# Varying a nanobody against a bacterial metallopeptidase family protein

Here is our target, a bacterial protein of the metallopeptidase family: MIISRSVFERLVVQALDDLPEEFLAALDNVDVVIEREPTREQRLAAGVGGGTLFGLYEGVPQTEREGYGFVLPDKITIFKGPIMRYARTHAEIREIVRDTVIHELAHHFGISDERLRELGRY

And here is our starting binder, a nanobody of 118 residues: QVQLQESGGGLVQPGGSLRLSCAASGFVFFFLRMSWVRQAPGEGREWVSSISKGGRNKYYADSVKGRFTIARDNVKNTLYLLMDSLKSDDTAVYYCARYESDSGGDSWGQGTQVTVSS

We number each chain sequentially, without an antibody numbering scheme. All the structures and binding effects we discuss are inferred by computation, and none is measured.

Let's walk across the site. Target residues V12, V13 and L16 on a helix join V32 and I34 on a strand to form a hydrophobic patch, which meets F31 of the binder's CDR1 loop. Next comes a polar stretch, where target D28 and N29 face CDR2. Beyond it, a target loop carrying F70, V71 and P73 meets the binder's framework and CDR3.

We compare each design with the current lead, the best so far, beginning with the starting sequence.

## G55→H and S101→V

Introduced into the binder, G55→H and S101→V give a predicted affinity that is severely compromised. Beforehand, G55 in CDR2 only grazes target D28, and S101 in CDR3 has no lasting contact. Afterward, the binder cannot be placed reliably. Perhaps CDR2 needs glycine's flexibility, but we can't separate the two mutations, and we keep neither.

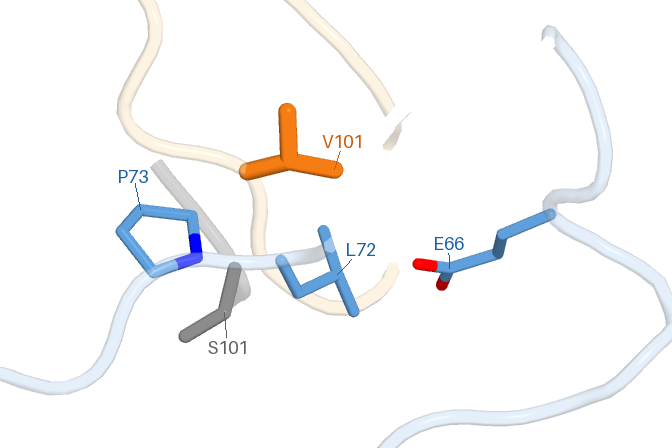
Here is S101→V near target E66, L72 and P73, with the old side chain gray, the new one orange and target residues blue, as in every close-up. The close-ups each come from a single predicted structure, whose polar contacts are dashed; the text goes by what most predictions agree on, which may be fewer bonds.

## R56→K

The modelled grip of the R56→K variant on the target neither tightens nor loosens appreciably. Lysine rests against target D28 just as arginine does, and binder W47 picks up a contact with target G69. Either long, positive side chain seems to suit this CDR2 position beside an aspartate. We stay with arginine.

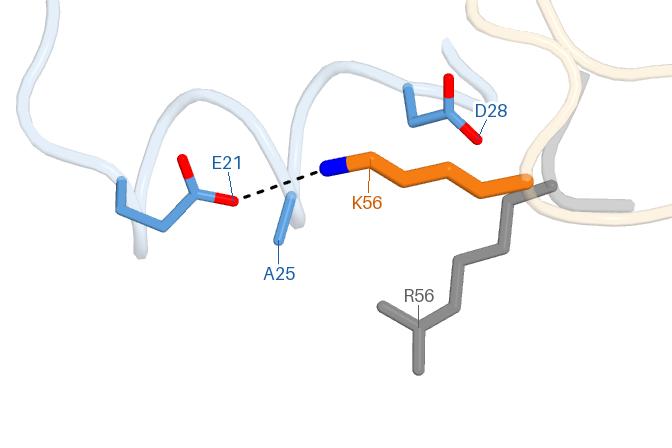
We see R56→K with target E21, A25 and D28.

## K53→W

With the current lead as the baseline, K53→W lowers predicted affinity for the target. In CDR2, K53 hydrogen-bonds to the backbone of target L27 and V30, while its own backbone pairs with that of D28. Tryptophan leaves the binding arrangement uncertain, plausibly because a rigid ring cannot reach where lysine's slender chain does. The lead stands.

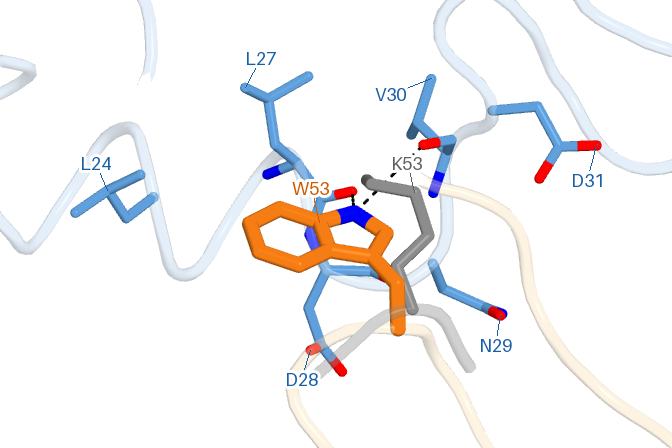
This is K53→W among target L27, D28 and V30.

## R33→N

R33→N is worth a look, because it hardly moves predicted binding. This CDR1 residue keeps its backbone hydrogen bond to target D31 and its contact with P73, and asparagine adds a hydrogen bond to N29. The binder shifts, so that its K53 settles against target L27, D28 and V30 but loses the bond to V30's backbone. Gains and losses may simply cancel, and we don't carry the mutation forward.

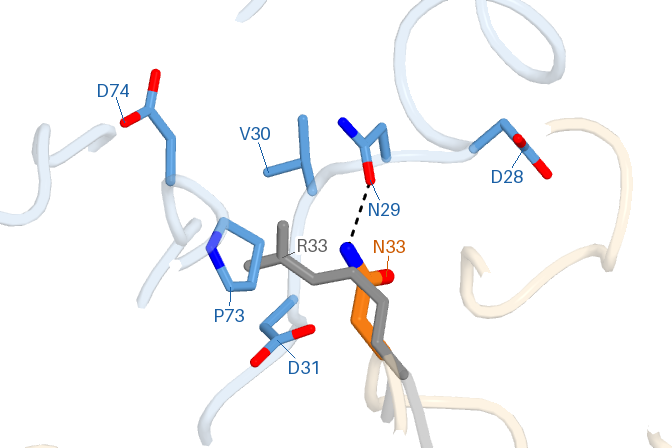
R33→N appears beside target N29, D31 and P73.

## F31→Y

Now mutant F31→Y, whose computed target binding is greatly diminished. F31 nestles among target V12, V13, L16, V32 and I34, and its backbone hydrogen-bonds to that of V32. Tyrosine adds only a hydroxyl, yet no dependable complex emerges. The likely trouble is that this greasy patch offers the hydroxyl neither room nor a partner. Phenylalanine stays.

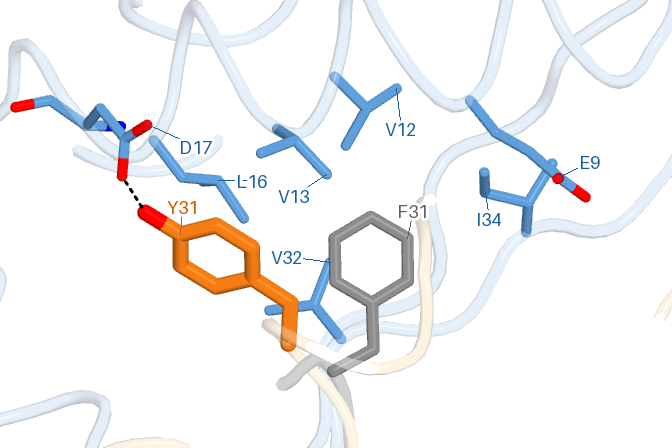
Around F31→Y we see target V12, V13, L16, V32 and I34.

## S52→R

We classify S52→R as strongly affinity-reducing in the prediction. The small CDR2 serine hydrogen-bonds to target D28 and fits against both D28 and N29. With arginine, the binder has no well-defined position. A positive charge near an aspartate sounds attractive, but there is probably too little space for it, and we retain serine.

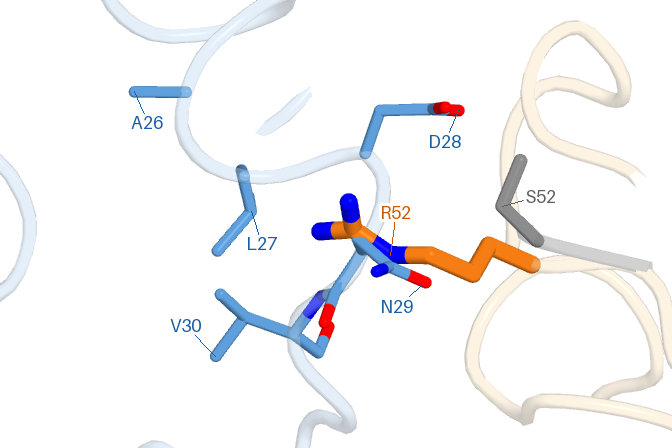
The S52→R variant is laid onto the earlier design's pose, beside target L27, D28 and N29.

## G54→P

Placed in CDR2, G54→P gives an expected affinity that is compromised. Glycine's backbone hydrogen-bonds to target D28, whereas the variant yields no structure we can trust. Proline lacks a backbone NH and restricts the shape of a turn, either of which could disturb that bond. The starting design remains our lead.

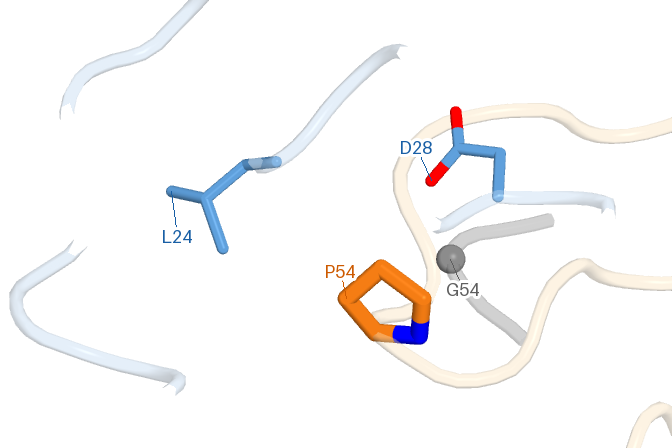
Here G54→P is drawn with target L24 and D28.

## K53→R

The predicted grip of the K53→R variant on the target tightens. Arginine preserves lysine's hydrogen bonds to the backbone of target L27 and V30, along with the backbone pairing to D28, and it also leans on L27. Elsewhere, binder Y59 comes against target F70. The broad guanidinium group presumably adds packing while still donating hydrogen bonds. This design becomes the current lead.

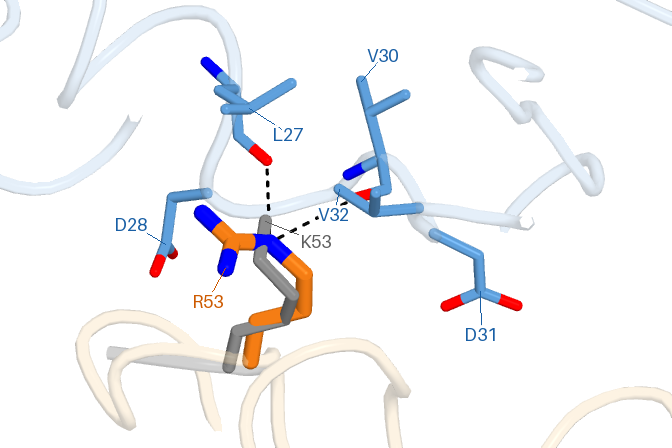
We see K53→R alongside target L27, D28 and V30.

## F31→L and G54→K

Against the current lead, F31→L with G54→K sharply lowers computed affinity. In the lead, F31 covers target V12, V13, V32 and I34, and G54 bonds through its backbone to target D28. The double mutant finds no convincing placement. Leucine may underfill the patch, or lysine may strain the turn, but this design can't tell us which. Both are set aside.

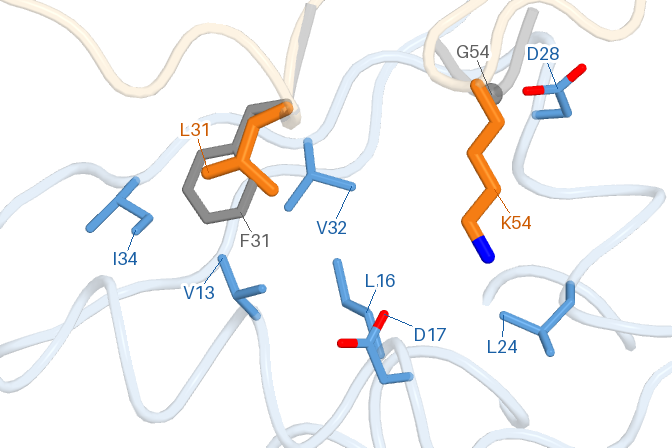
F31→L and G54→K appear with target V13, L16, D28, V32 and I34.

## L32→F

L32→F is worth a look, because it badly impairs modelled binding. This CDR1 leucine lies against target D31, and with phenylalanine the contacts are too uncertain to read. Since its neighbours on both sides make backbone hydrogen bonds to the target strand, a bulkier ring might push the whole segment out of line. We keep leucine.

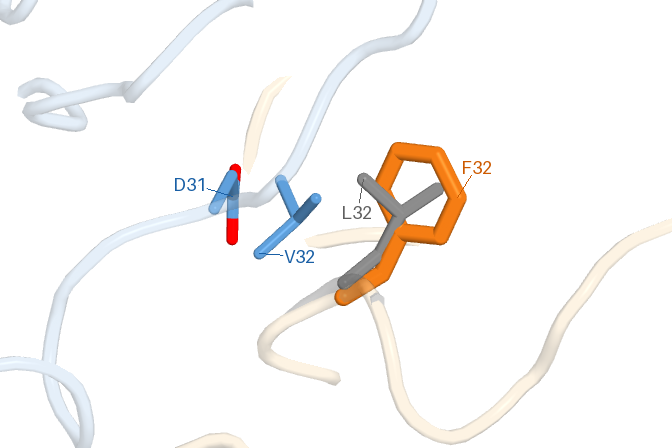
This is L32→F next to target D31 and V32.

## F31→N and G55→L

In the mutant carrying F31→N and G55→L, predicted target binding is much diminished. We replace the ring on the hydrophobic patch and the glycine that brushes target D28, and the complex becomes ill-defined. A small polar amide seems a poor match for valines and isoleucine, though the CDR2 mutation could contribute too. The lead is unchanged.

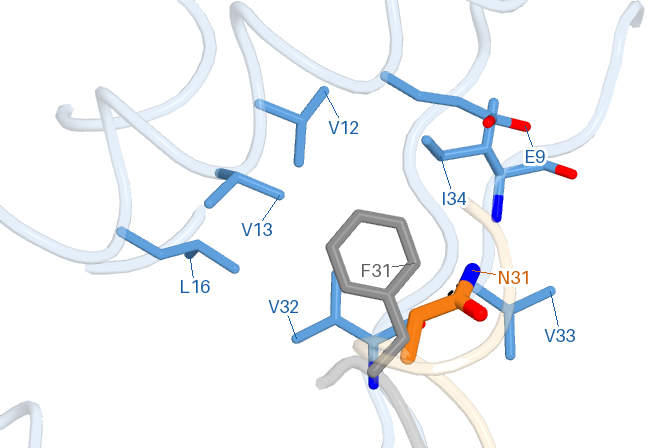
Here F31→N is shown among target V12, V13, V32 and I34.

## F31→Y and L32→H

The pair F31→Y and L32→H is computed to be strongly affinity-reducing. The original residues contact the hydrophobic patch and target D31 respectively, while their replacements give no reliable arrangement. Tyrosine is already costly on its own in the starting design. Histidine evidently doesn't rescue it, though its separate effect is unknown. Neither goes forward.

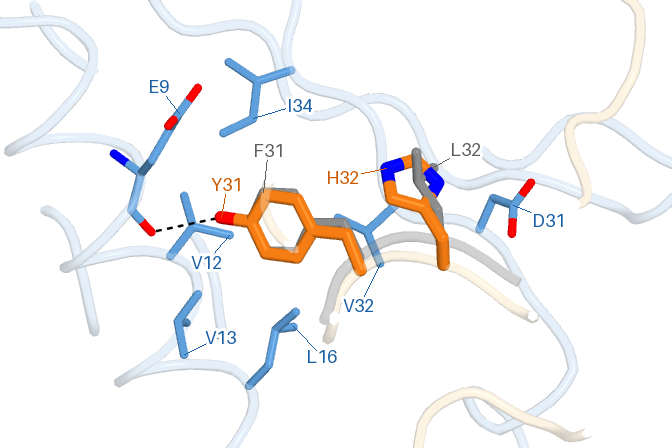
We see F31→Y and L32→H with target V13, D31, V32 and I34.

## R53→Q and E100→L

Introduced together, R53→Q and E100→L give a modelled affinity that is heavily compromised. In the lead, R53 bonds to the target backbone at L27 and V30, and E100 in CDR3 touches target P73. We can't say where the variant sits. Shorter, neutral glutamine may fail to reproduce arginine's bonds, but leucine could share the blame. We drop both.

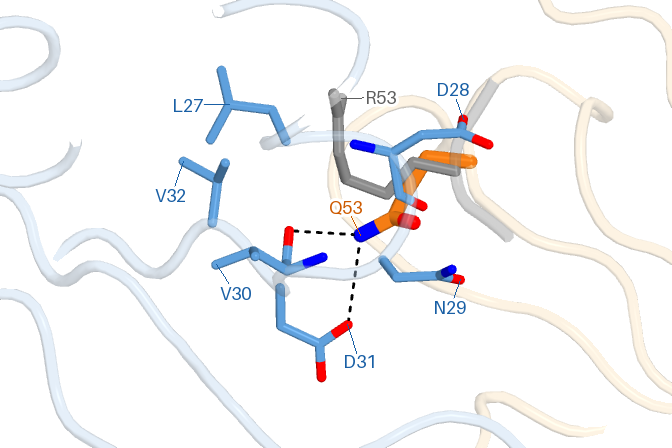
R53→Q is drawn beside target L27, D28 and V30.

## F31→P

The expected grip of the F31→P variant loosens drastically. Phenylalanine supplies both packing on the hydrophobic patch and a backbone bond to target V32, and with proline no credible complex remains. Losing the aromatic ring and the backbone NH together could undermine both roles, so the lead stands.

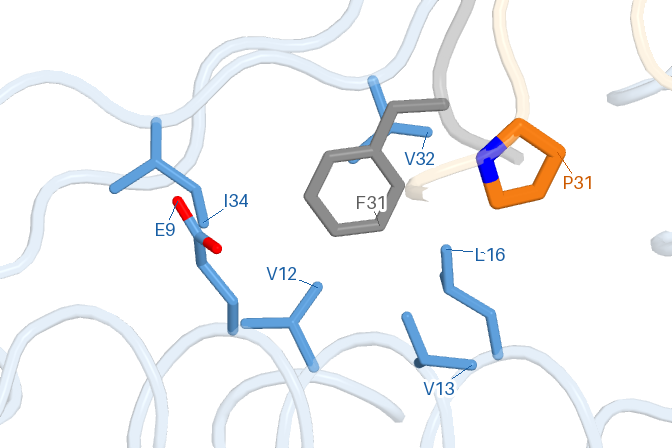
This is F31→P with target V12, V13, V32 and I34.

## R53→H

Relative to the current lead, R53→H greatly lowers predicted affinity. Arginine stretches to the backbone of target L27 and V30, while the histidine variant has no settled placement. Histidine is shorter and mostly uncharged. As with tryptophan, we can infer that a ring is a poor substitute for a flexible, positive chain here. Arginine stays.

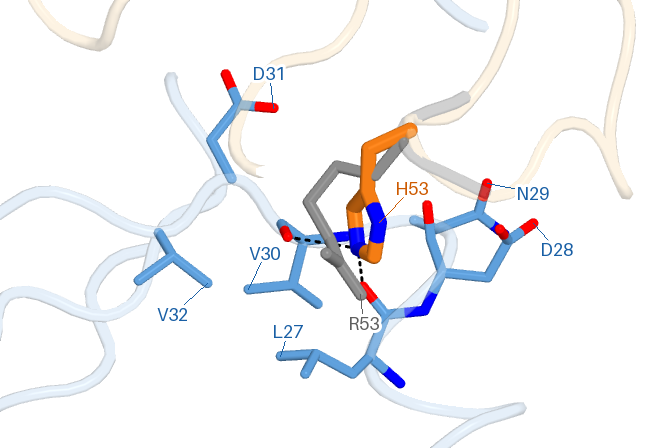
Around R53→H we see target L27, D28, N29 and V30.

## D106→F

D106→F is worth a look, because it greatly improves predicted binding. The CDR3 aspartate has no consistent partner, whereas phenylalanine lies against target F70. Pairing aromatic rings plausibly buries a surface that a carboxylate suits poorly.

The binder also shifts. Its F30 gains contact with target V13 and L16. Its R33 gains a hydrogen bond to the backbone of target V71, while giving up a salt bridge with D31, packing against N29 and a bond to N29's backbone. The benefit may therefore extend beyond the ring itself. This design, carrying R53 and F106, becomes the current lead.

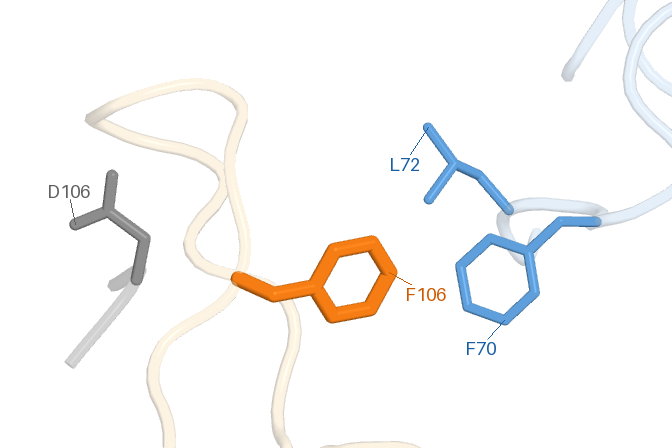
Here is D106→F with target F70 and L72.

## G54→N

For mutant G54→N, computed target binding is diminished. Asparagine keeps a backbone hydrogen bond to target D28 and adds a side-chain bond, and binder F106 reaches target L72. But glycine's backbone-to-backbone bond with D28 disappears. The binder also loses G55's backbone bond to D28, and both R33's hydrogen bond and S52's packing with target N29. The added bond seems not to repay the disturbance around it, so we keep glycine.

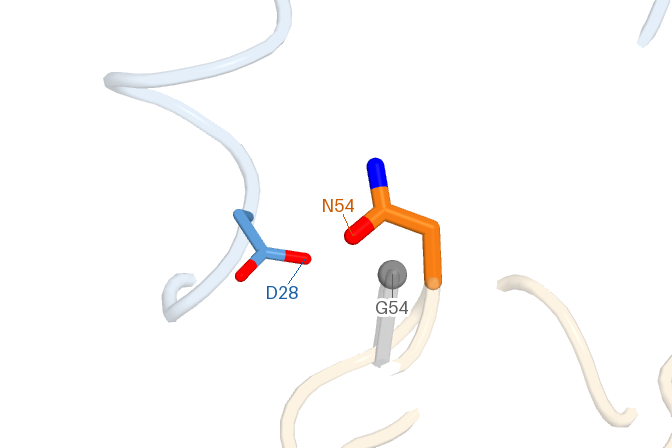
G54→N appears with target D28.

## F30→V and R33→M

We classify the CDR1 pair F30→V and R33→M as affinity-enhancing in the prediction. Where F30 rests on target V13 and L16, valine only skims V13. Methionine retains the backbone bond to target D31 and the contact with P73, but lacks arginine's hydrogen bonds to N29 and the backbone of V71. These contacts don't explain the gain. A nonpolar chain may suit P73, yet we can't credit either mutation alone. Both go forward.

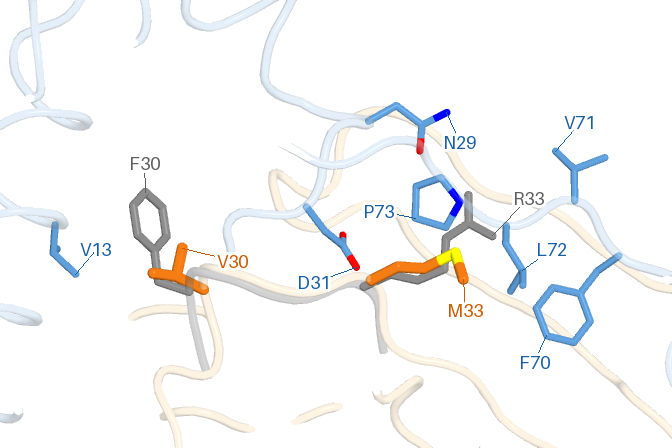
We see F30→V and R33→M with target V13, N29, D31, V71 and P73.

## K53→R, D106→F, F30→V and R33→M together

Our best design overall carries these four mutations. It is predicted to bind far better than the start, with a confidently modelled interface.

Here is its sequence: QVQLQESGGGLVQPGGSLRLSCAASGFVFVFLMMSWVRQAPGEGREWVSSISRGGRNKYYADSVKGRFTIARDNVKNTLYLLMDSLKSDDTAVYYCARYESDSGGFSWGQGTQVTVSS

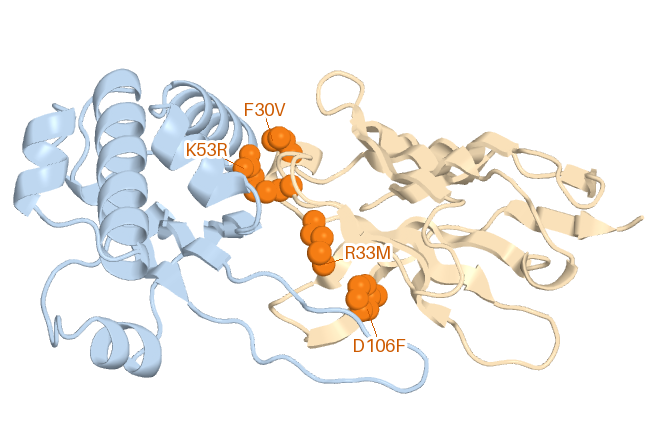
The whole final complex shows the target in pale blue and the binder in pale orange, with side chains that differ from the start as orange spheres.

So what does this target want from a binder? On the hydrophobic patch, the predictions favor phenylalanine at binder position 31, with its backbone paired to target V32. Beside it they prefer leucine to phenylalanine at 32. Positions 30 and 33 are more forgiving: valine and methionine do well together, and every residue tried at 33 keeps the backbone bond to target D31.

Around target D28, they favor a compact CDR2 turn, with a small hydrogen-bonding serine at 52 and glycine at 54. Glycine also stays at 55, though we only see it changed in double mutants. Binder N57 and Y59 add hydrogen bonds to target D28 and N29 respectively. Position 53 does best with a long, positive donor, arginine ahead of lysine, while 56 accepts either.

At the target loop, they favor an aromatic ring at binder position 106 against target F70, with framework W47 and W108 meeting target Y68 and binder Y99 meeting L72.

Finally, the predictions steer us away from tyrosine or proline at 31, a bulky residue at 52, rings at 53, and replacing the glycine at 54, even when the replacement offers a hydrogen bond of its own.